The antibody Fv described here covered a surface of the antibiotic biosynthesis monooxygenase from the Pseudomonas aeruginosa group where a helical stretch lies beside the C-terminal strand. Hydrophobic side chains from both elements lined this site, and acidic residues bordered it.

Target sequence: MPALNPASHVVSIRARRGQSQLLGQRLHALALLGRAVPGCLRYEVSQAGEDADLWLIHSAWSDEDALLAHLCGEAQRVFAEVLWQALAATLEIEERIL

Starting Fv: VH: QVQLQESGPGLVKPSETLSLTCTVSGFSVSRRHLHWVRQAPGKGLEWLGVIYHSGKTNYNTPFTSRLTISVDTSKNQFSLKLSSVTAADTAVYYCARFGRAIIDHWGQGTLVTVSS VL: EIVLTQSPDFQSVTPKEKVTITCRASQSPSFLLHWYQQKPDQSPKLLIKHIVTLDSGIPSRFSGSGSGTDFTLTINSLEAEDAATYYCQQFHNMLLTFGQGTKLEIK

All structures and effects on binding were computed predictions, and none was measured. Binder residues carry the prefix H: (heavy chain) or L: (light chain), target residues carry none, and numbering runs sequentially along each chain. Each variant was compared with its parent, the best design up to that point.

Carrying H:R31K, the modelled complex appeared less stable than the parent. In CDR-H1, H:Arg31 had rested against Asn5 and hydrogen-bonded to it. The variant could not be placed reliably, but since lysine keeps the charge, the reach or hydrogen bonding of the guanidinium group may have mattered.

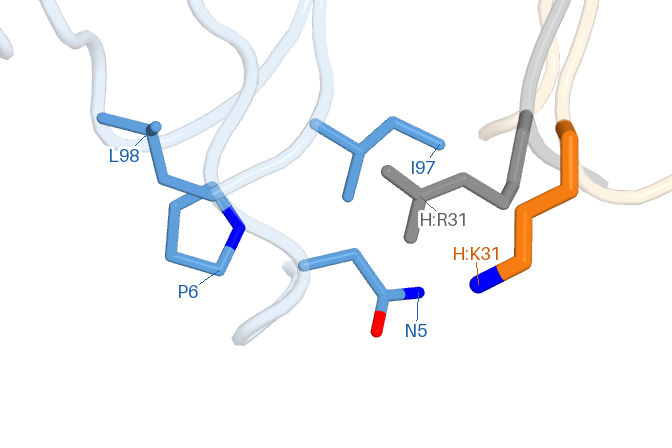
H:R31K is shown near Asn5 and Pro6, with the old side chain in gray, the new one in orange and target residues in blue. Each close-up shows one of several predicted models, with close polar atoms joined by dashes; the text counts only contacts that most of the models share.

Predicted binding after L:T53A was reduced. L:Thr53, in CDR-L2, had lain against Leu91 and hydrogen-bonded to its backbone. Alanine has no hydroxyl to offer the strand, a plausible cause, although the variant's own contacts remained uncertain.

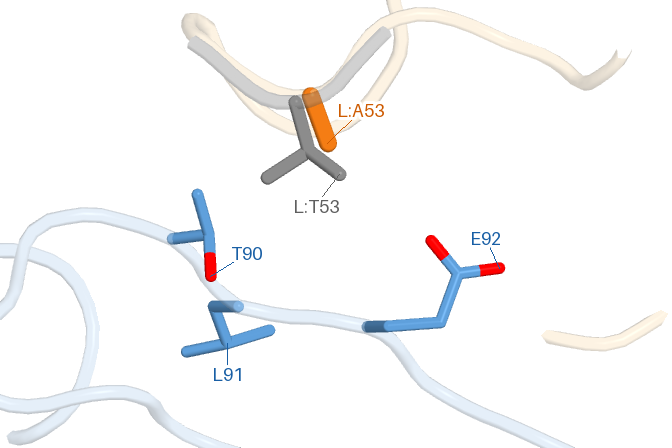
L:T53A is shown beside Thr90, Leu91 and Glu92.

Binding with L:K49R was predicted to worsen. The framework residue L:Lys49 had packed against Glu92 and formed a salt bridge with it. No dependable structure emerged with arginine, whose bulkier tip perhaps fitted poorly despite its equal charge.

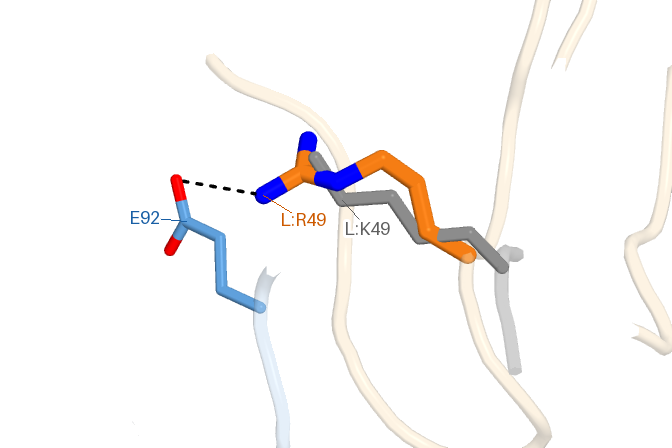
L:K49R is shown facing Glu92.

With H:R32E, the computed complex looked less stable than the parent. H:Arg32 of CDR-H1 had formed salt bridges with Glu64 and Glu95. The new arrangement was unresolved, but a carboxylate between these acids would probably turn attraction into repulsion.

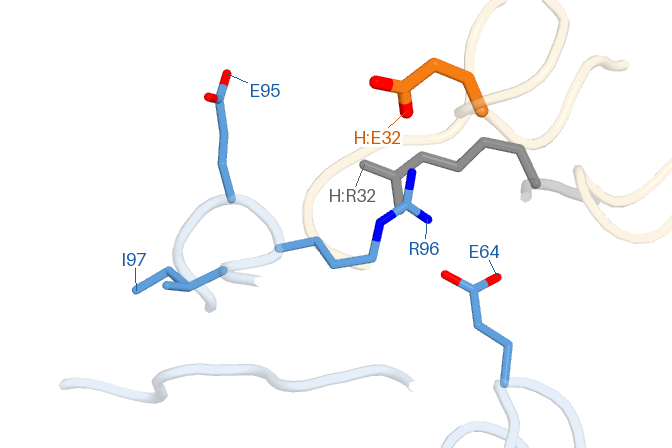
H:R32E is shown with Glu64 and Glu95.

After H:H33T, predicted binding was about unchanged, and the parent was retained. H:His33 of CDR-H1 had only grazed Glu64, Asp65 and Leu68, whereas threonine hydrogen-bonded to Glu64 through both side chain and backbone. These added bonds brought no evident benefit.

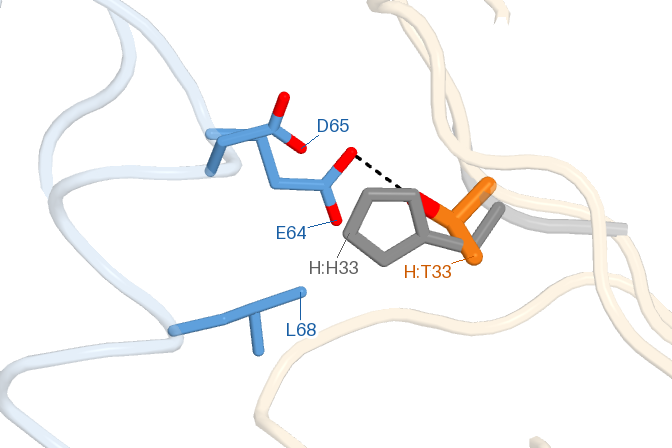
H:H33T is shown near Glu64, Asp65 and Leu68.

Binding with H:S30A was predicted to hold. Serine and alanine alike made only marginal contact with Asn5 from this CDR-H1 position, so the hydroxyl seemed dispensable. The starting design remained the parent.

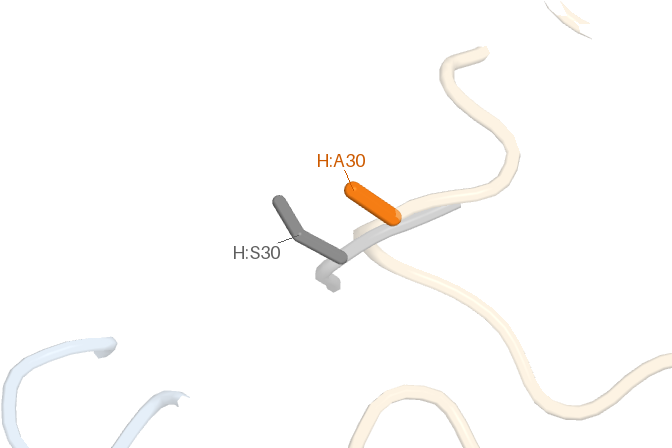
H:S30A is shown with no target residue near enough to draw.

Carrying H:H53T, the modelled complex appeared more stable than the parent. In CDR-H2, histidine had packed against Glu64 and hydrogen-bonded to the backbone of Asp65. Threonine kept the packing and bonded to the Asp65 side chain, a good partner for a hydroxyl. H:His33 also gained a hydrogen bond to Asp65 and contact with Leu68, suggesting that the smaller residue let both loops settle against the helix. This apparently outweighed a new approach of H:Asp104 to the like-charged Glu95. The replacement was carried forward.

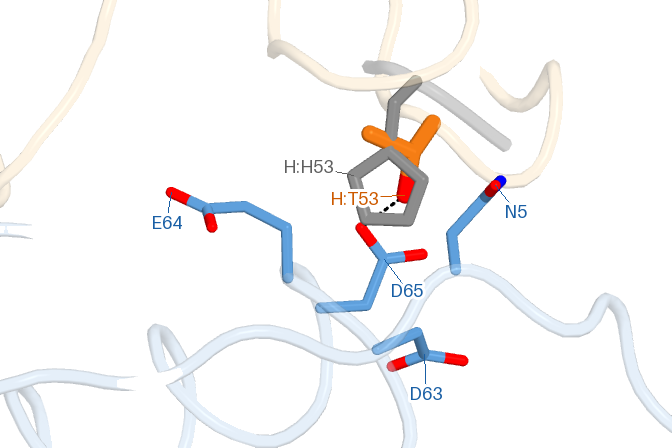
H:H53T is shown beside Asp63, Glu64 and Asp65.

Predicted binding after the combination of H:R31Y, H:R100G and L:T53I was greatly reduced. In the parent, H:Arg31 had touched Asn5 and bonded to the Pro6 backbone, H:Arg100 of CDR-H3 had lain along Ile93, Glu94 and Glu95, and L:Thr53 had bonded to the Leu91 backbone. The variant had no trustworthy placement. Losing positive charges and a hydroxyl probably suited this acidic site poorly, but no single replacement could be blamed.

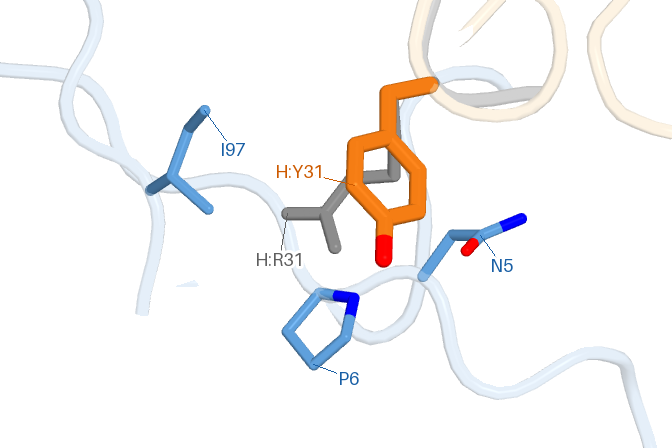
H:R31Y is shown near Asn5, Pro6 and Ile97, with the variant laid onto the parent's pose.

Binding with H:A101G was predicted to worsen sharply. H:Ala101 of CDR-H3 had merely brushed Leu68 and Leu71, and the variant gave no reliable structure, so contacts did not explain the size of the loss. Glycine may have made the loop too flexible.

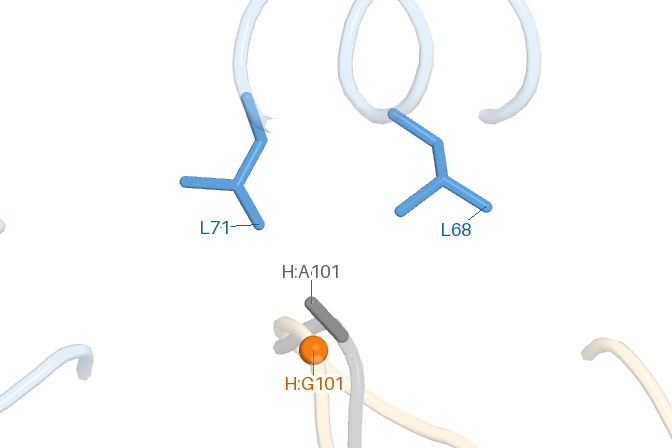
H:A101G is shown next to Leu68 and Leu71.

With H:R32F, the computed complex looked less stable than the parent. The salt bridge to Glu95 gave way to a glancing contact, while H:Thr53 lost its packing against Glu64 and L:Phe31 its packing against Ala80. Together with the glutamate variant, this suggested that the position needed a positive charge.

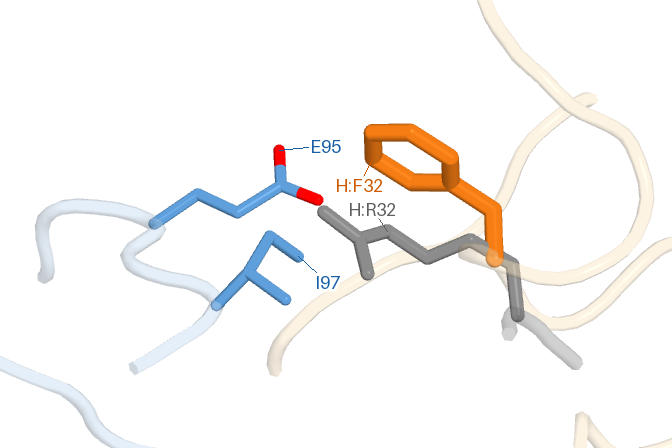
H:R32F is shown with Glu95 and Ile97.

After H:G99N, predicted binding improved. Glycine at this CDR-H3 position had skimmed Glu64 and Glu95, and asparagine skimmed only Glu95, so the benefit was probably indirect. The adjacent H:Arg100 gained a salt bridge with Glu64, a hydrogen bond to the Ser8 backbone and packing against Leu67, while H:Asp104 no longer sat close to Glu95. This variant became the parent.

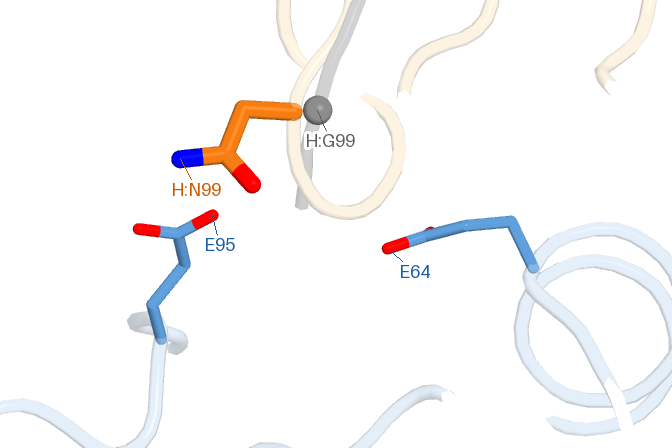
H:G99N is shown near Glu64 and Glu95.

Binding with H:H33A was expected to worsen. In this parent, H:His33 packed against Glu64 and Leu68 and hydrogen-bonded to Asp65, whereas alanine made no lasting contact. Threonine had been tolerated in the starting design, so a polar side chain able to reach the helix may have been what counted.

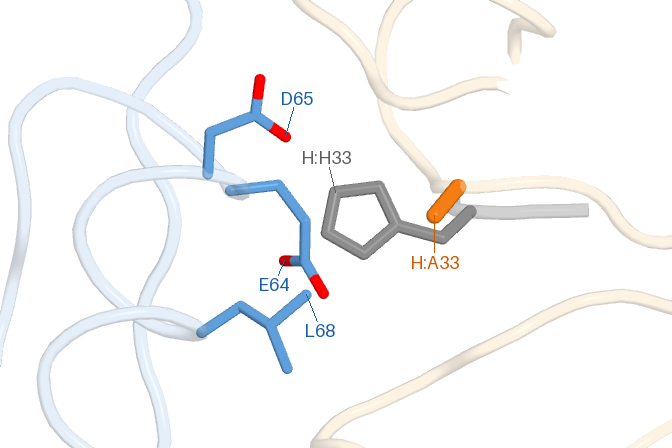
H:H33A is shown facing Glu64, Asp65 and Leu68.

Carrying H:I102R, L:L33F and L:M94Y, the modelled complex appeared more stable than the parent. In CDR-L3, tyrosine covered Leu68 and Cys72 as methionine had. H:Arg102 in CDR-H3 lightly touched Ile93, where isoleucine had made no persistent contact, and neither residue at L:33 in CDR-L1 engaged the target. Elsewhere, H:Arg100 gained packing against Leu71, L:Ile51 met Trp84, and the L:Gly66 backbone hydrogen-bonded to that tryptophan. The gain may thus have reflected a broader adjustment of fit, attributable to no one replacement. All three were kept.

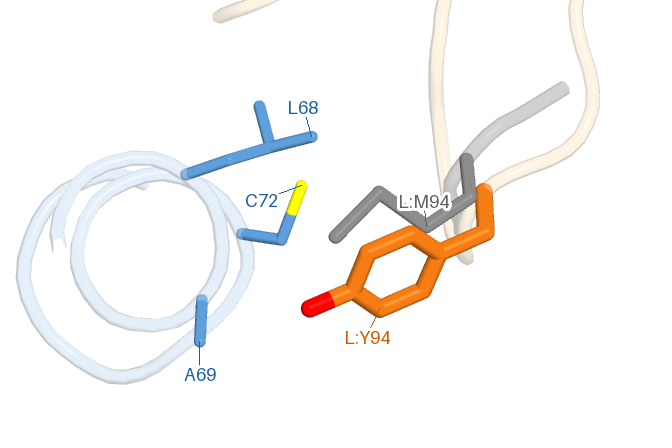
L:M94Y is shown against Leu68, Ala69 and Cys72.

Predicted binding after H:A101M fell steeply. Alanine had scarcely reached Leu68, whereas methionine packed against Leu68, Leu71 and Ile93, and further contacts appeared along the strand, including a salt bridge from H:Arg102 to Glu92. However, H:Arg31 lost its hold on Asn5 and Pro6, and H:Arg32 its salt bridge with Glu64. The longer side chain may have reached the hydrophobic patch at the cost of displacing CDR-H1.

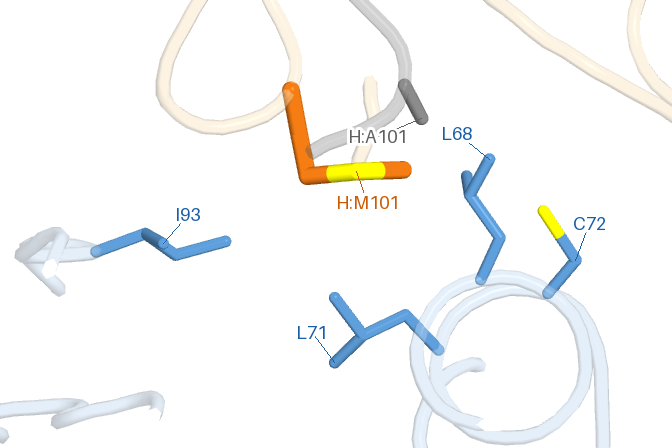
H:A101M is shown among Leu68, Leu71, Cys72 and Ile93.

Binding with H:R100W was predicted to worsen greatly. Tryptophan preserved packing against Leu67, Leu71 and Ile93 but gave up arginine's salt bridge with Glu64, its hydrogen bond to the Ser8 backbone and its contact with His9. H:Arg31, H:Tyr52 and H:Thr53 also lost interactions. New packing along Leu91, Glu92 and Glu95 by other binder residues apparently could not compensate, and the position seemed to favor a flexible cation over a rigid ring.

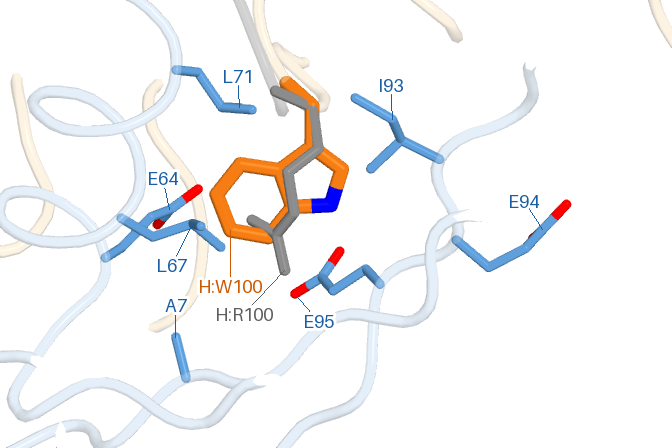
H:R100W is shown with Glu64, Leu67, Leu71 and Ile93.

With H:N99G, the computed complex looked more stable than the parent. The restored glycine, like asparagine, only grazed Glu95. H:Arg100 left Ser8, Glu64 and Leu67 to pack against Glu94 and form a salt bridge with it, and H:His33 gained packing against Asp65. Because the opposite replacement had helped earlier, the preference here probably depended on the three intervening changes, though the contacts did not reveal how. Glycine was retained.

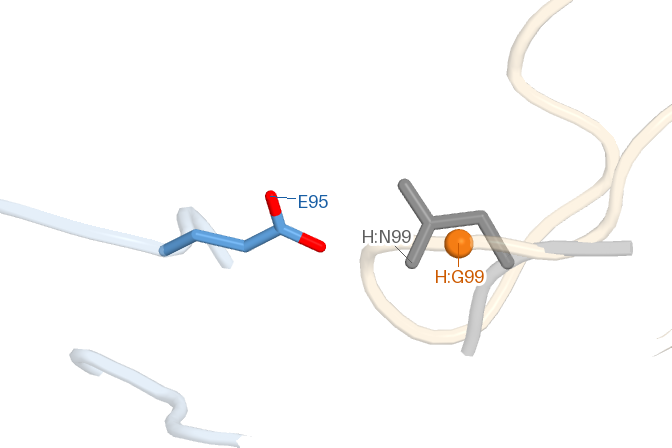
H:N99G is shown beside Glu95.

This variant was the best design overall, with a confidently modelled interface and predicted binding far better than that of the starting Fv. It differed from the start by H:H53T, H:I102R, L:L33F and L:M94Y.

Final Fv: VH: QVQLQESGPGLVKPSETLSLTCTVSGFSVSRRHLHWVRQAPGKGLEWLGVIYTSGKTNYNTPFTSRLTISVDTSKNQFSLKLSSVTAADTAVYYCARFGRARIDHWGQGTLVTVSS VL: EIVLTQSPDFQSVTPKEKVTITCRASQSPSFLFHWYQQKPDQSPKLLIKHIVTLDSGIPSRFSGSGSGTDFTLTINSLEAEDAATYYCQQFHNYLLTFGQGTKLEIK

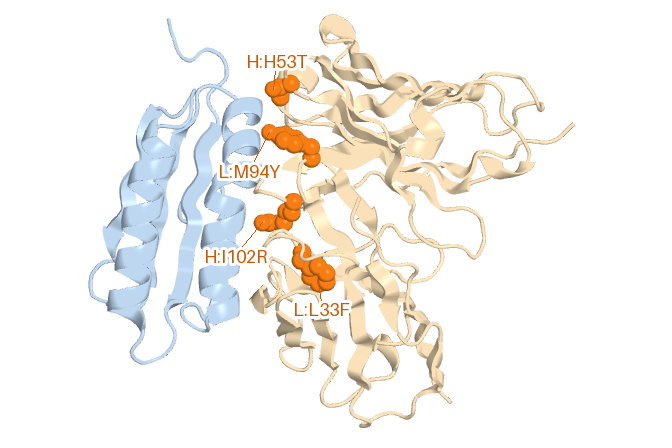
The whole final complex is shown with the target in pale blue, the binder in pale orange and the side chains that differ from the start as orange spheres.

Taken together, the predictions favored a binder that met the target's acidic border with positive charge. In the final model, H:Arg32 paired with Glu64 and Glu95, H:Arg100 and H:Arg102 with Glu94, and L:Lys49 with Glu92 and Glu94. Arginine was also preferred at H:31, where it hydrogen-bonded to Asn5 and the Pro6 backbone. Threonine suited both H:53, against Asp65, and L:53, against the Leu91 backbone, while H:33 favored a polar side chain that reached the helix. Aromatic residues covered the hydrophobic center, with H:Tyr52, H:Phe98, L:Phe91 and L:Tyr94 around Leu68, and L:Phe31 and L:His50 over Leu91 and Ile93, although none was varied alone.

The predictions argued against an acidic or aromatic residue at H:32, tryptophan at H:100, alanine at H:33 or L:53, and even exchanges between lysine and arginine at H:31 and L:49. At H:101 they strongly favored alanine over both glycine and methionine, suggesting that extra local packing was worth having only when the surrounding polar contacts stayed in place.